A tryptophan in a loop stands out on this site of a bacterial cyclic-phosphate processing receiver domain, among acidic side chains and patches of leucine, proline and valine. The binder is a nanobody.

Target sequence: MKIFGKKTKILIVGDHGSPLERLKGRFDIFWPPDIPAKTTAVYCAWADEAIEAIKEYRPDILLLNYAFLQDEKTGRDVARWIDQNYRTPIRVAAHSDRSEEDLRQLFAGTECVKDFICGDRIKEFVEDCTREEKADGD

Starting nanobody: EVQLQESGGGLVQAGGSLRLSCAASGSIYKIYLAGWYRQAPGKQREVVAVITSGGFTDYVDSVKGRFTISRDNAKNTVYLQMNSLKPEDTAVYYCNVHYFGDDLLSEWGKGTLVTVSS

Folding the sequences together gives this model.
Amino acid sequence: MKIFGKKTKILIVGDHGSPLERLKGRFDIFWPPDIPAKTTAVYCAWADEAIEAIKEYRPDILLLNYAFLQDEKTGRDVARWIDQNYRTPIRVAAHSDRSEEDLRQLFAGTECVKDFICGDRIKEFVEDCTREEKADGD
Amino acid sequence: EVQLQESGGGLVQAGGSLRLSCAASGSIYKIYLAGWYRQAPGKQREVVAVITSGGFTDYVDSVKGRFTISRDNAKNTVYLQMNSLKPEDTAVYYCNVHYFGDDLLSEWGKGTLVTVSS
Repeated sequence: MKIFGKKTKILIVGDHGSPLERLKGRFDIFWPPDIPAKTTAVYCAWADEAIEAIKEYRPDILLLNYAFLQDEKTGRDVARWIDQNYRTPIRVAAHSDRSEEDLRQLFAGTECVKDFICGDRIKEFVEDCTREEKADGD
Repeated sequence: EVQLQESGGGLVQAGGSLRLSCAASGSIYKIYLAGWYRQAPGKQREVVAVITSGGFTDYVDSVKGRFTISRDNAKNTVYLQMNSLKPEDTAVYYCNVHYFGDDLLSEWGKGTLVTVSS
């Protein structure tokens, strides 16, 4: 994670939770004080909206859904765009209600997707990533 | 830093129309998400309509079919066209924008009063 006063930037992209529900705060994630992270959830109806969010926000951790409501392109297309065009360090986890095995198949052929999170285990995943960094002493 | 300038509120008879505008200025380059909210006397502020950077829109049920949110990306301006207005639409209307900077930031307008008389 980051050093001295910087929080780990986590971006969640996909069609989970409409923009209306997100403005109502239904998908807020609150971190305990020993987890220096902040989470931003961005509703994306199209893959290009996800790509724009990644370029503008430059997250440390990306949680990437497979489906986009309005698009033939998928999270796999976003991951391939990252592989081909994105040079900033980024940890990418595939995330959906699908099983980990299904997600591995859906994201087959991408290099950047190293983690596969099924269901609502986002908080556990981020906590593990943050504790791993503390254990490394940096 | 983003500054918001709202316009278009006023007094209108039931059945009438108004168009609200919210112009964002300053150092903003991309508005990711914009919305209109309203607060009636004695009530909590509630979201009315939202629009994403790519143009996806959503509305609370009470305004669907009557209100239309839109945006002009070149001007960083968000609009709310309000048709078939009802007395229950009377409220202070607020624009809220979310935009990318070094962080994801948001700003609120100061509000504009819409009064719908019977």

All structures and binding effects here are model predictions and should not be taken as experimental findings. Numbering runs sequentially along each chain rather than following an antibody scheme. Residues belong to the binder unless assigned to the target. Each mutant is made from the running best and compared with it, beginning with the starting nanobody.

Problem. Is G55A/F56N, in CDR2, predicted to weaken the interaction with the target?

Solution. Yes, the predicted interaction weakens, and the start remains the running best. G55 only grazes the target, but F56 lies against target P19, Y43, A45, W46, L69 and Q70. A small, polar asparagine probably cannot cover that surface, though alanine may also strain the loop. The mutant's placement is too uncertain to tell.

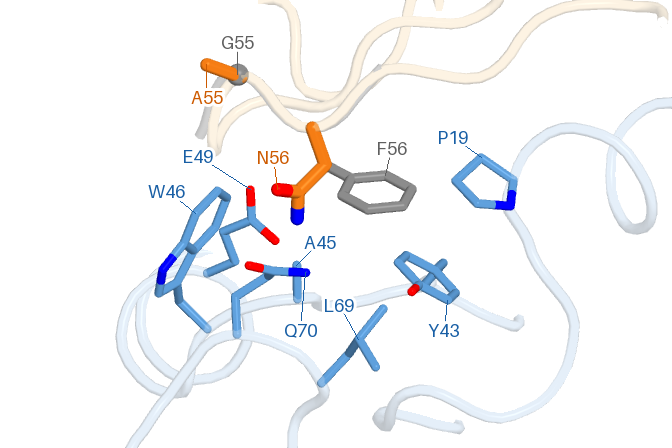
G55A/F56N laid onto the earlier pose near target P19, Y43 and W46, with old side chains gray, new ones orange and target residues blue. Only one of the repeated predictions is pictured each time, with dashes for its possible hydrogen bonds; the description keeps to bonds found in a majority of the models.

Problem. Claim: the CDR2 mutant G54I/D58E is a better predicted binder than the running best. Agree or disagree?

Solution. Agree, it is predicted to bind far better and becomes the running best. G54 offers a backbone hydrogen bond to target E49, whereas isoleucine lays a side chain against target W46, D48 and E49. D58 simply rests against target L20. Glutamate, one carbon longer, keeps that contact and hydrogen-bonds to target S18 and the L20 backbone. Either gain could outweigh the lost bond between T52 and target E49.

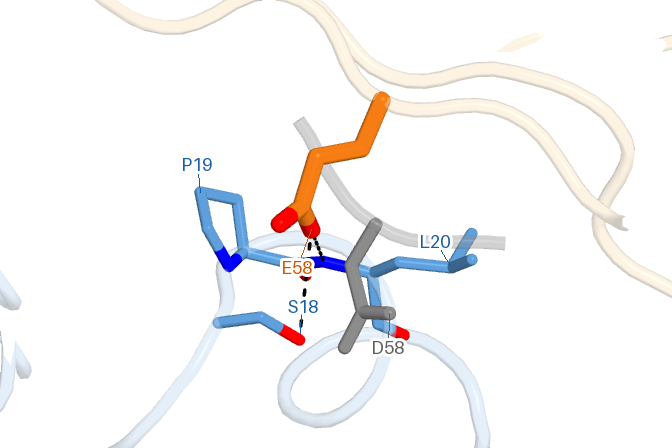
D58E with target S18, P19 and L20.

Problem. Would Y32F/L105E, in CDR1 and CDR3, be preferred over the running best for engaging the target?

Solution. No, the running best is predicted to bind far better and stays. F32 keeps the tyrosine's contacts with target V42 and A53 and adds target E49. Position 105 makes no lasting contact as either residue, but D102 loses its backbone hydrogen bond to target Y57. The new charge may disturb CDR3 indirectly.

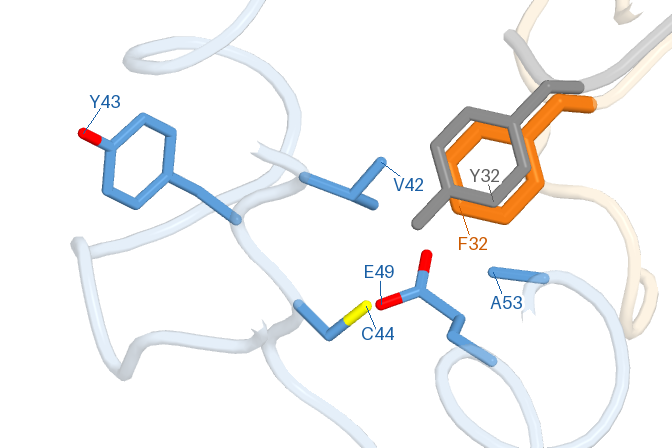
Y32F with target V42, E49 and A53.

Problem. Does Y32F/F56R, in CDR1 and CDR2, weaken the modelled interaction?

Solution. No, the modelled interaction tightens, and both mutations are carried forward. F32 adds target E52 to its contacts with target V42 and A53, while L104 gains target V42. Arginine replaces phenylalanine against target W46, and a positive charge can suit an aromatic ring with acidic neighbours. Neither mutation is isolated, but this result points to L105E as the likelier problem in the previous mutant.

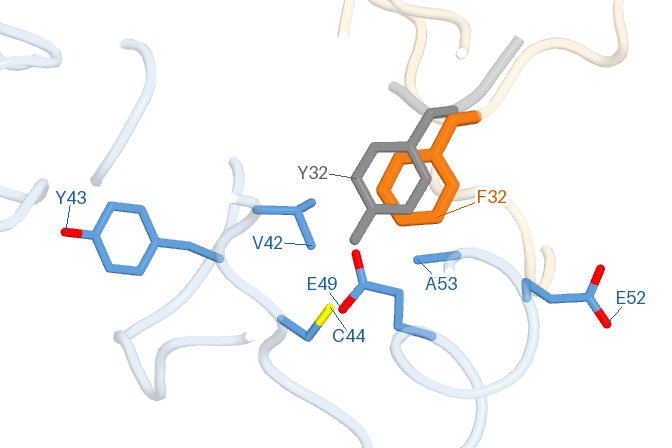
Y32F with target V42, E52 and A53.

Problem. Claim: the CDR3 mutant H98Y/L104F should bind better than the running best. Agree or disagree?

Solution. Disagree; it is predicted to bind worse and is dropped. Tyrosine settles against target L23, which H98 only brushes. Phenylalanine meets target V42 as L104 does, but D103 loses its close fit against target T40. The bulkier ring at 104 may displace the loop.

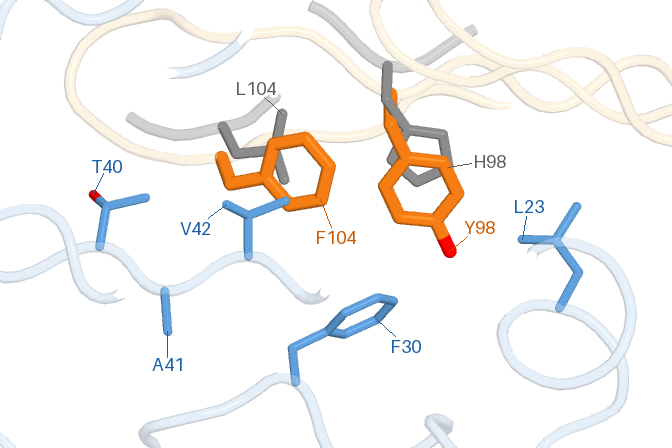
H98Y/L104F with target L23, T40 and V42.

Problem. Would the model prefer T52V/F100S, in CDR2 and CDR3, over the running best?

Solution. No, the running best is expected to bind far better and is retained. T52 sits against target P19 and E49, and valine removes its hydroxyl. F100 spans target T40, V42, A53, E56 and Y57, a surface serine is too small to cover. That seems the greater loss, although the mutant cannot be placed reliably.

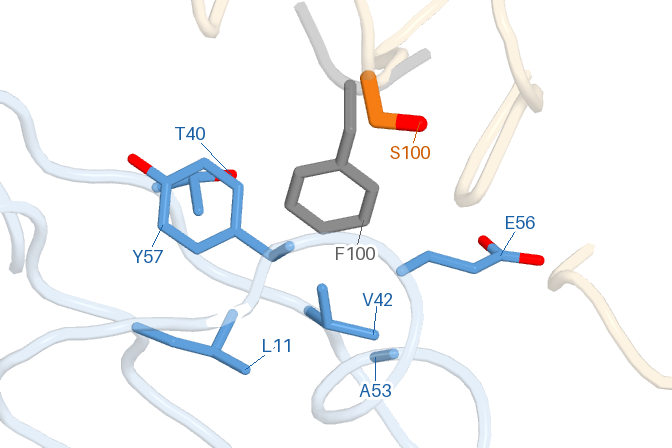
F100S with target V42, A53, E56 and Y57.

Problem. Is E58G/D102G, in CDR2 and CDR3, expected to weaken the interaction?

Solution. Yes, the predicted weakening is large, and the mutant is discarded. Glycine cannot make the side-chain bonds of E58 to target S18 and L20. D102 bonds to target Y57 through its backbone, which glycine could still do, though perhaps from a looser loop. The mutant's own contacts are uncertain.

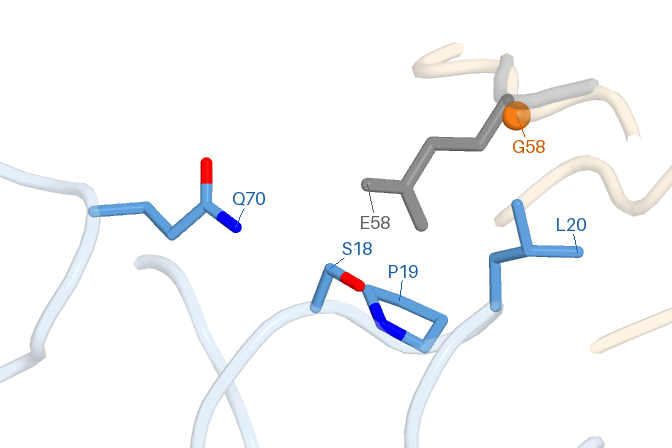
E58G laid onto the earlier pose, with target S18, P19 and L20.

Problem. Claim: S53T/F100Y, in CDR2 and CDR3, improves predicted binding. Agree or disagree?

Solution. Disagree; predicted binding is far worse, and the running best stands. Threonine adds a methyl group where S53 meets target E52. Tyrosine adds a hydroxyl to the ring lying among target V42, A53 and Y57, where it may be costly to bury. Without a dependable pose, either could be responsible.

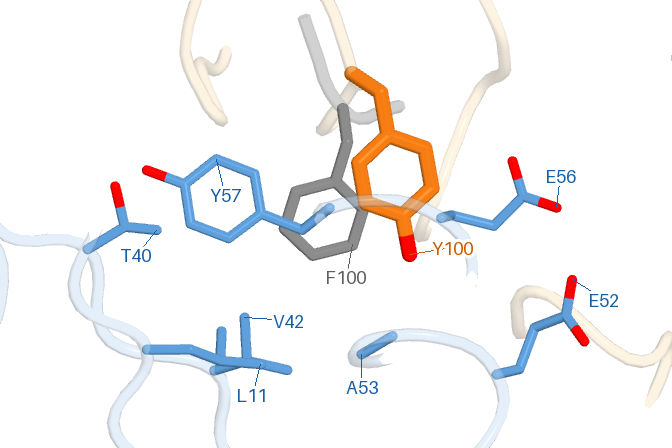
F100Y with target L11, V42, A53 and Y57.

Problem. Would the CDR2 mutant R56M/Y59F be preferred over the running best?

Solution. No; they are predicted to bind about equally, so the running best stays. Methionine lies against target W46 as arginine does, suggesting that a long, flexible side chain can serve without a charge. Position 59 only skims target L20 with either ring. Framework Y37 gains contact with target L23, to no evident benefit.

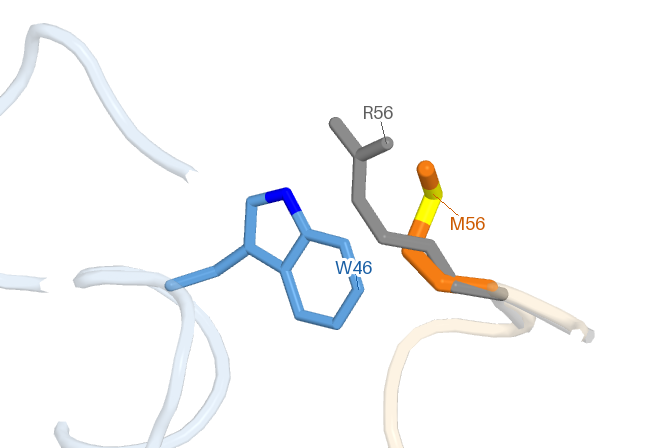
R56M with target W46.

Problem. Does the CDR2 pair R56Y/E58L weaken the computed interaction?

Solution. Yes, the computed interaction is much weaker, and the pair is rejected. Tyrosine keeps the contact with target W46. Leucine touches target P19, L20, W46 and Q70 but cannot make the glutamate's hydrogen bonds. The binder shifts, and K30, V47 and T52 part from target E56, K24 and P19, respectively. Those bonds may help hold its orientation.

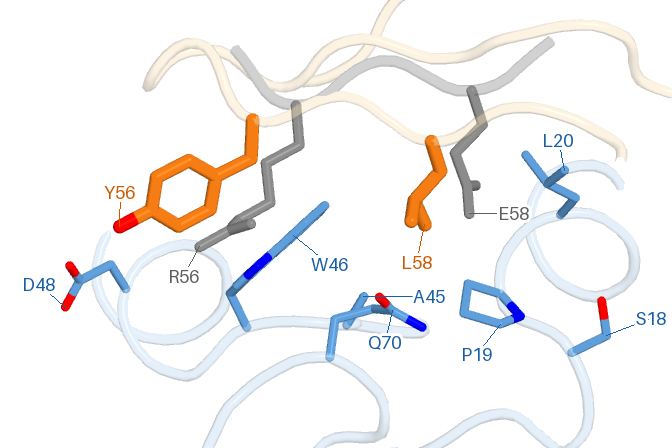
R56Y/E58L with target S18, L20, W46 and Q70.

Problem. Claim: E58R/Y59F, in CDR2, is expected to outperform the running best. Agree or disagree?

Solution. Disagree; it is predicted to bind far worse and is set aside. No trustworthy pose emerges. Y59F, which alters a marginal contact with target L20, was tolerated alongside R56M, so suspicion falls on E58R. Arginine puts a longer hydrogen-bond donor where glutamate accepts bonds from target S18 and the L20 backbone.

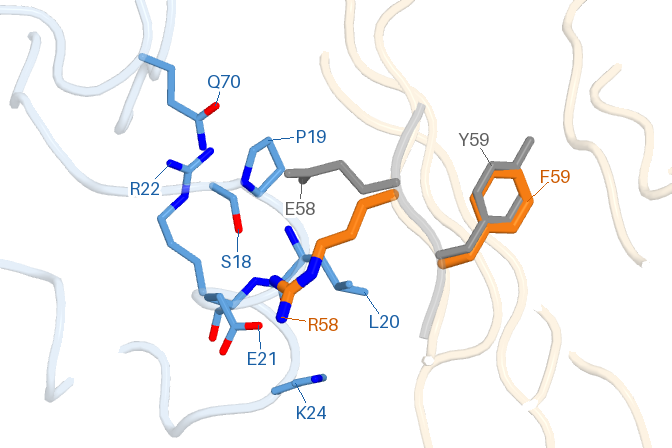
E58R/Y59F laid onto the earlier pose, with target S18, L20 and K24.

Problem. Would the predictions favor I54M/G101S, in CDR2 and CDR3, over the running best?

Solution. No, the running best is predicted to bind better and is kept. Unlike isoleucine, methionine misses target W46, lying against target D48, E49 and E52. T52, S53 and the M54 backbone gain hydrogen bonds to target E49, but F32 loses target E52 and A53, and V50 loses target P19. Position 101 remains at the edge of target Y57. The new bonds apparently do not repay the lost packing.

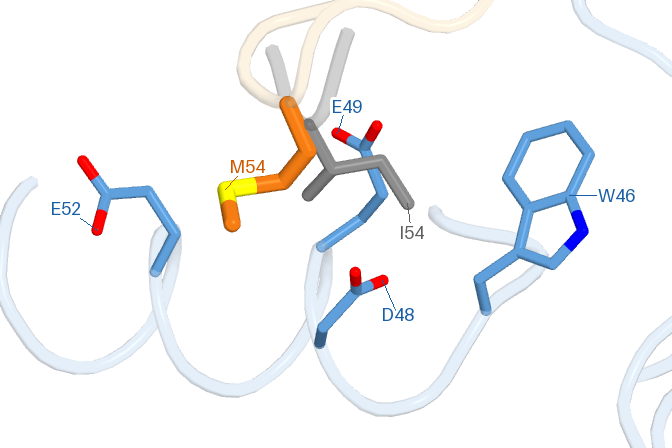
I54M with target W46, D48, E49 and E52.

Problem. Is the CDR2 pair E58V/Y59N predicted to weaken the interaction?

Solution. Yes, the predicted interaction is far weaker, and the running best is unchanged. Valine touches target L20 and W46 but gives up the bonds to target S18 and the L20 backbone. N59, like tyrosine, hardly reaches target L20. F32 and T52 find new contacts, while V47 and V50 lose target K24 and L20, respectively. Nonpolar contact again seems a poor substitute for the glutamate's bonds.

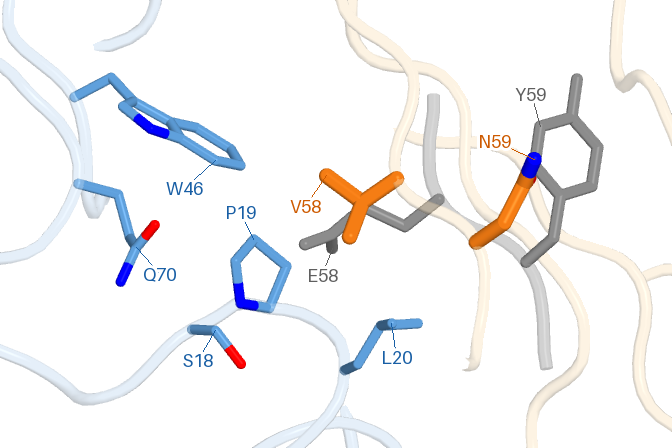
E58V/Y59N with target S18, L20 and W46.

Problem. Claim: K30N/E58N, in CDR1 and CDR2, is the better modelled binder. Agree or disagree?

Solution. Disagree; modelled binding is far worse, and neither mutation is kept. K30 lies against target E56, so asparagine removes a positive charge beside an acid. At 58, asparagine can hydrogen-bond but is neutral and shorter than glutamate, and may fall short of target S18 and the L20 backbone. Both explanations are tentative, since the pose is unresolved.

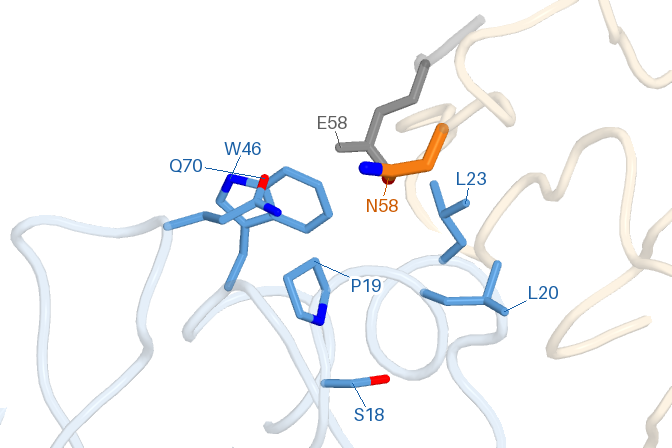
E58N with target S18, P19 and L20.

Problem. Would the CDR3 mutant H98Y/D103S be preferred over the running best?

Solution. Yes, it is predicted to bind better and becomes the running best. Y98 again turns a glancing contact with target L23 into a close one. Serine gives up the hydrogen bond and packing of D103 with target T40, only brushing target T40 and Y57, so its contacts explain no gain. The earlier setback with H98Y may have come from L104F.

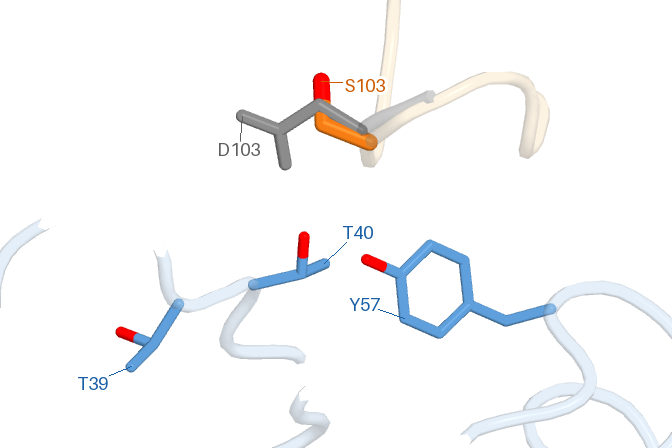
D103S with target T39, T40 and Y57.

The best design overall carries Y32F/G54I/F56R/D58E/H98Y/D103S. It is predicted to bind far better than the start, with a confidently modelled interface.

Final nanobody: EVQLQESGGGLVQAGGSLRLSCAASGSIYKIFLAGWYRQAPGKQREVVAVITSIGRTEYVDSVKGRFTISRDNAKNTVYLQMNSLKPEDTAVYYCNVYYFGDSLLSEWGKGTLVTVSS

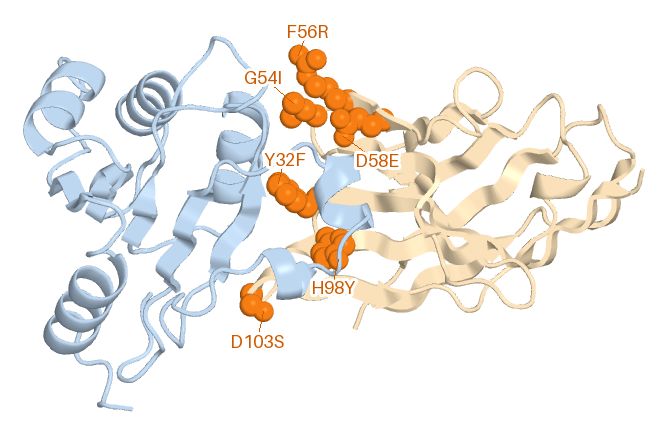
The final complex, with the target pale blue, the binder pale orange and side chains that differ from the start as orange spheres.

The predictions favor glutamate at binder position 58, bonded to target S18 and the L20 backbone. Every mutant replacing it fares far worse, though each carries a second mutation. Target W46 appears to suit branched, nonpolar isoleucine at 54 and a long arginine or methionine at 56. The target's P19, L20 and L23 patch takes nonpolar surface from V47, V50 and Y98. Around target V42 and A53, the predictions favor phenylalanine at 32 and 100, with leucine at 104. K30 complements the acidic helix through a salt bridge to target E52, and the D102 backbone bonds to target Y57.

On the evidence of these paired mutations, the predictions discourage shrinking F100 or giving it a hydroxyl, enlarging L104, placing an acid at 105, and trading the packing around target W46 and A53 for extra hydrogen bonds.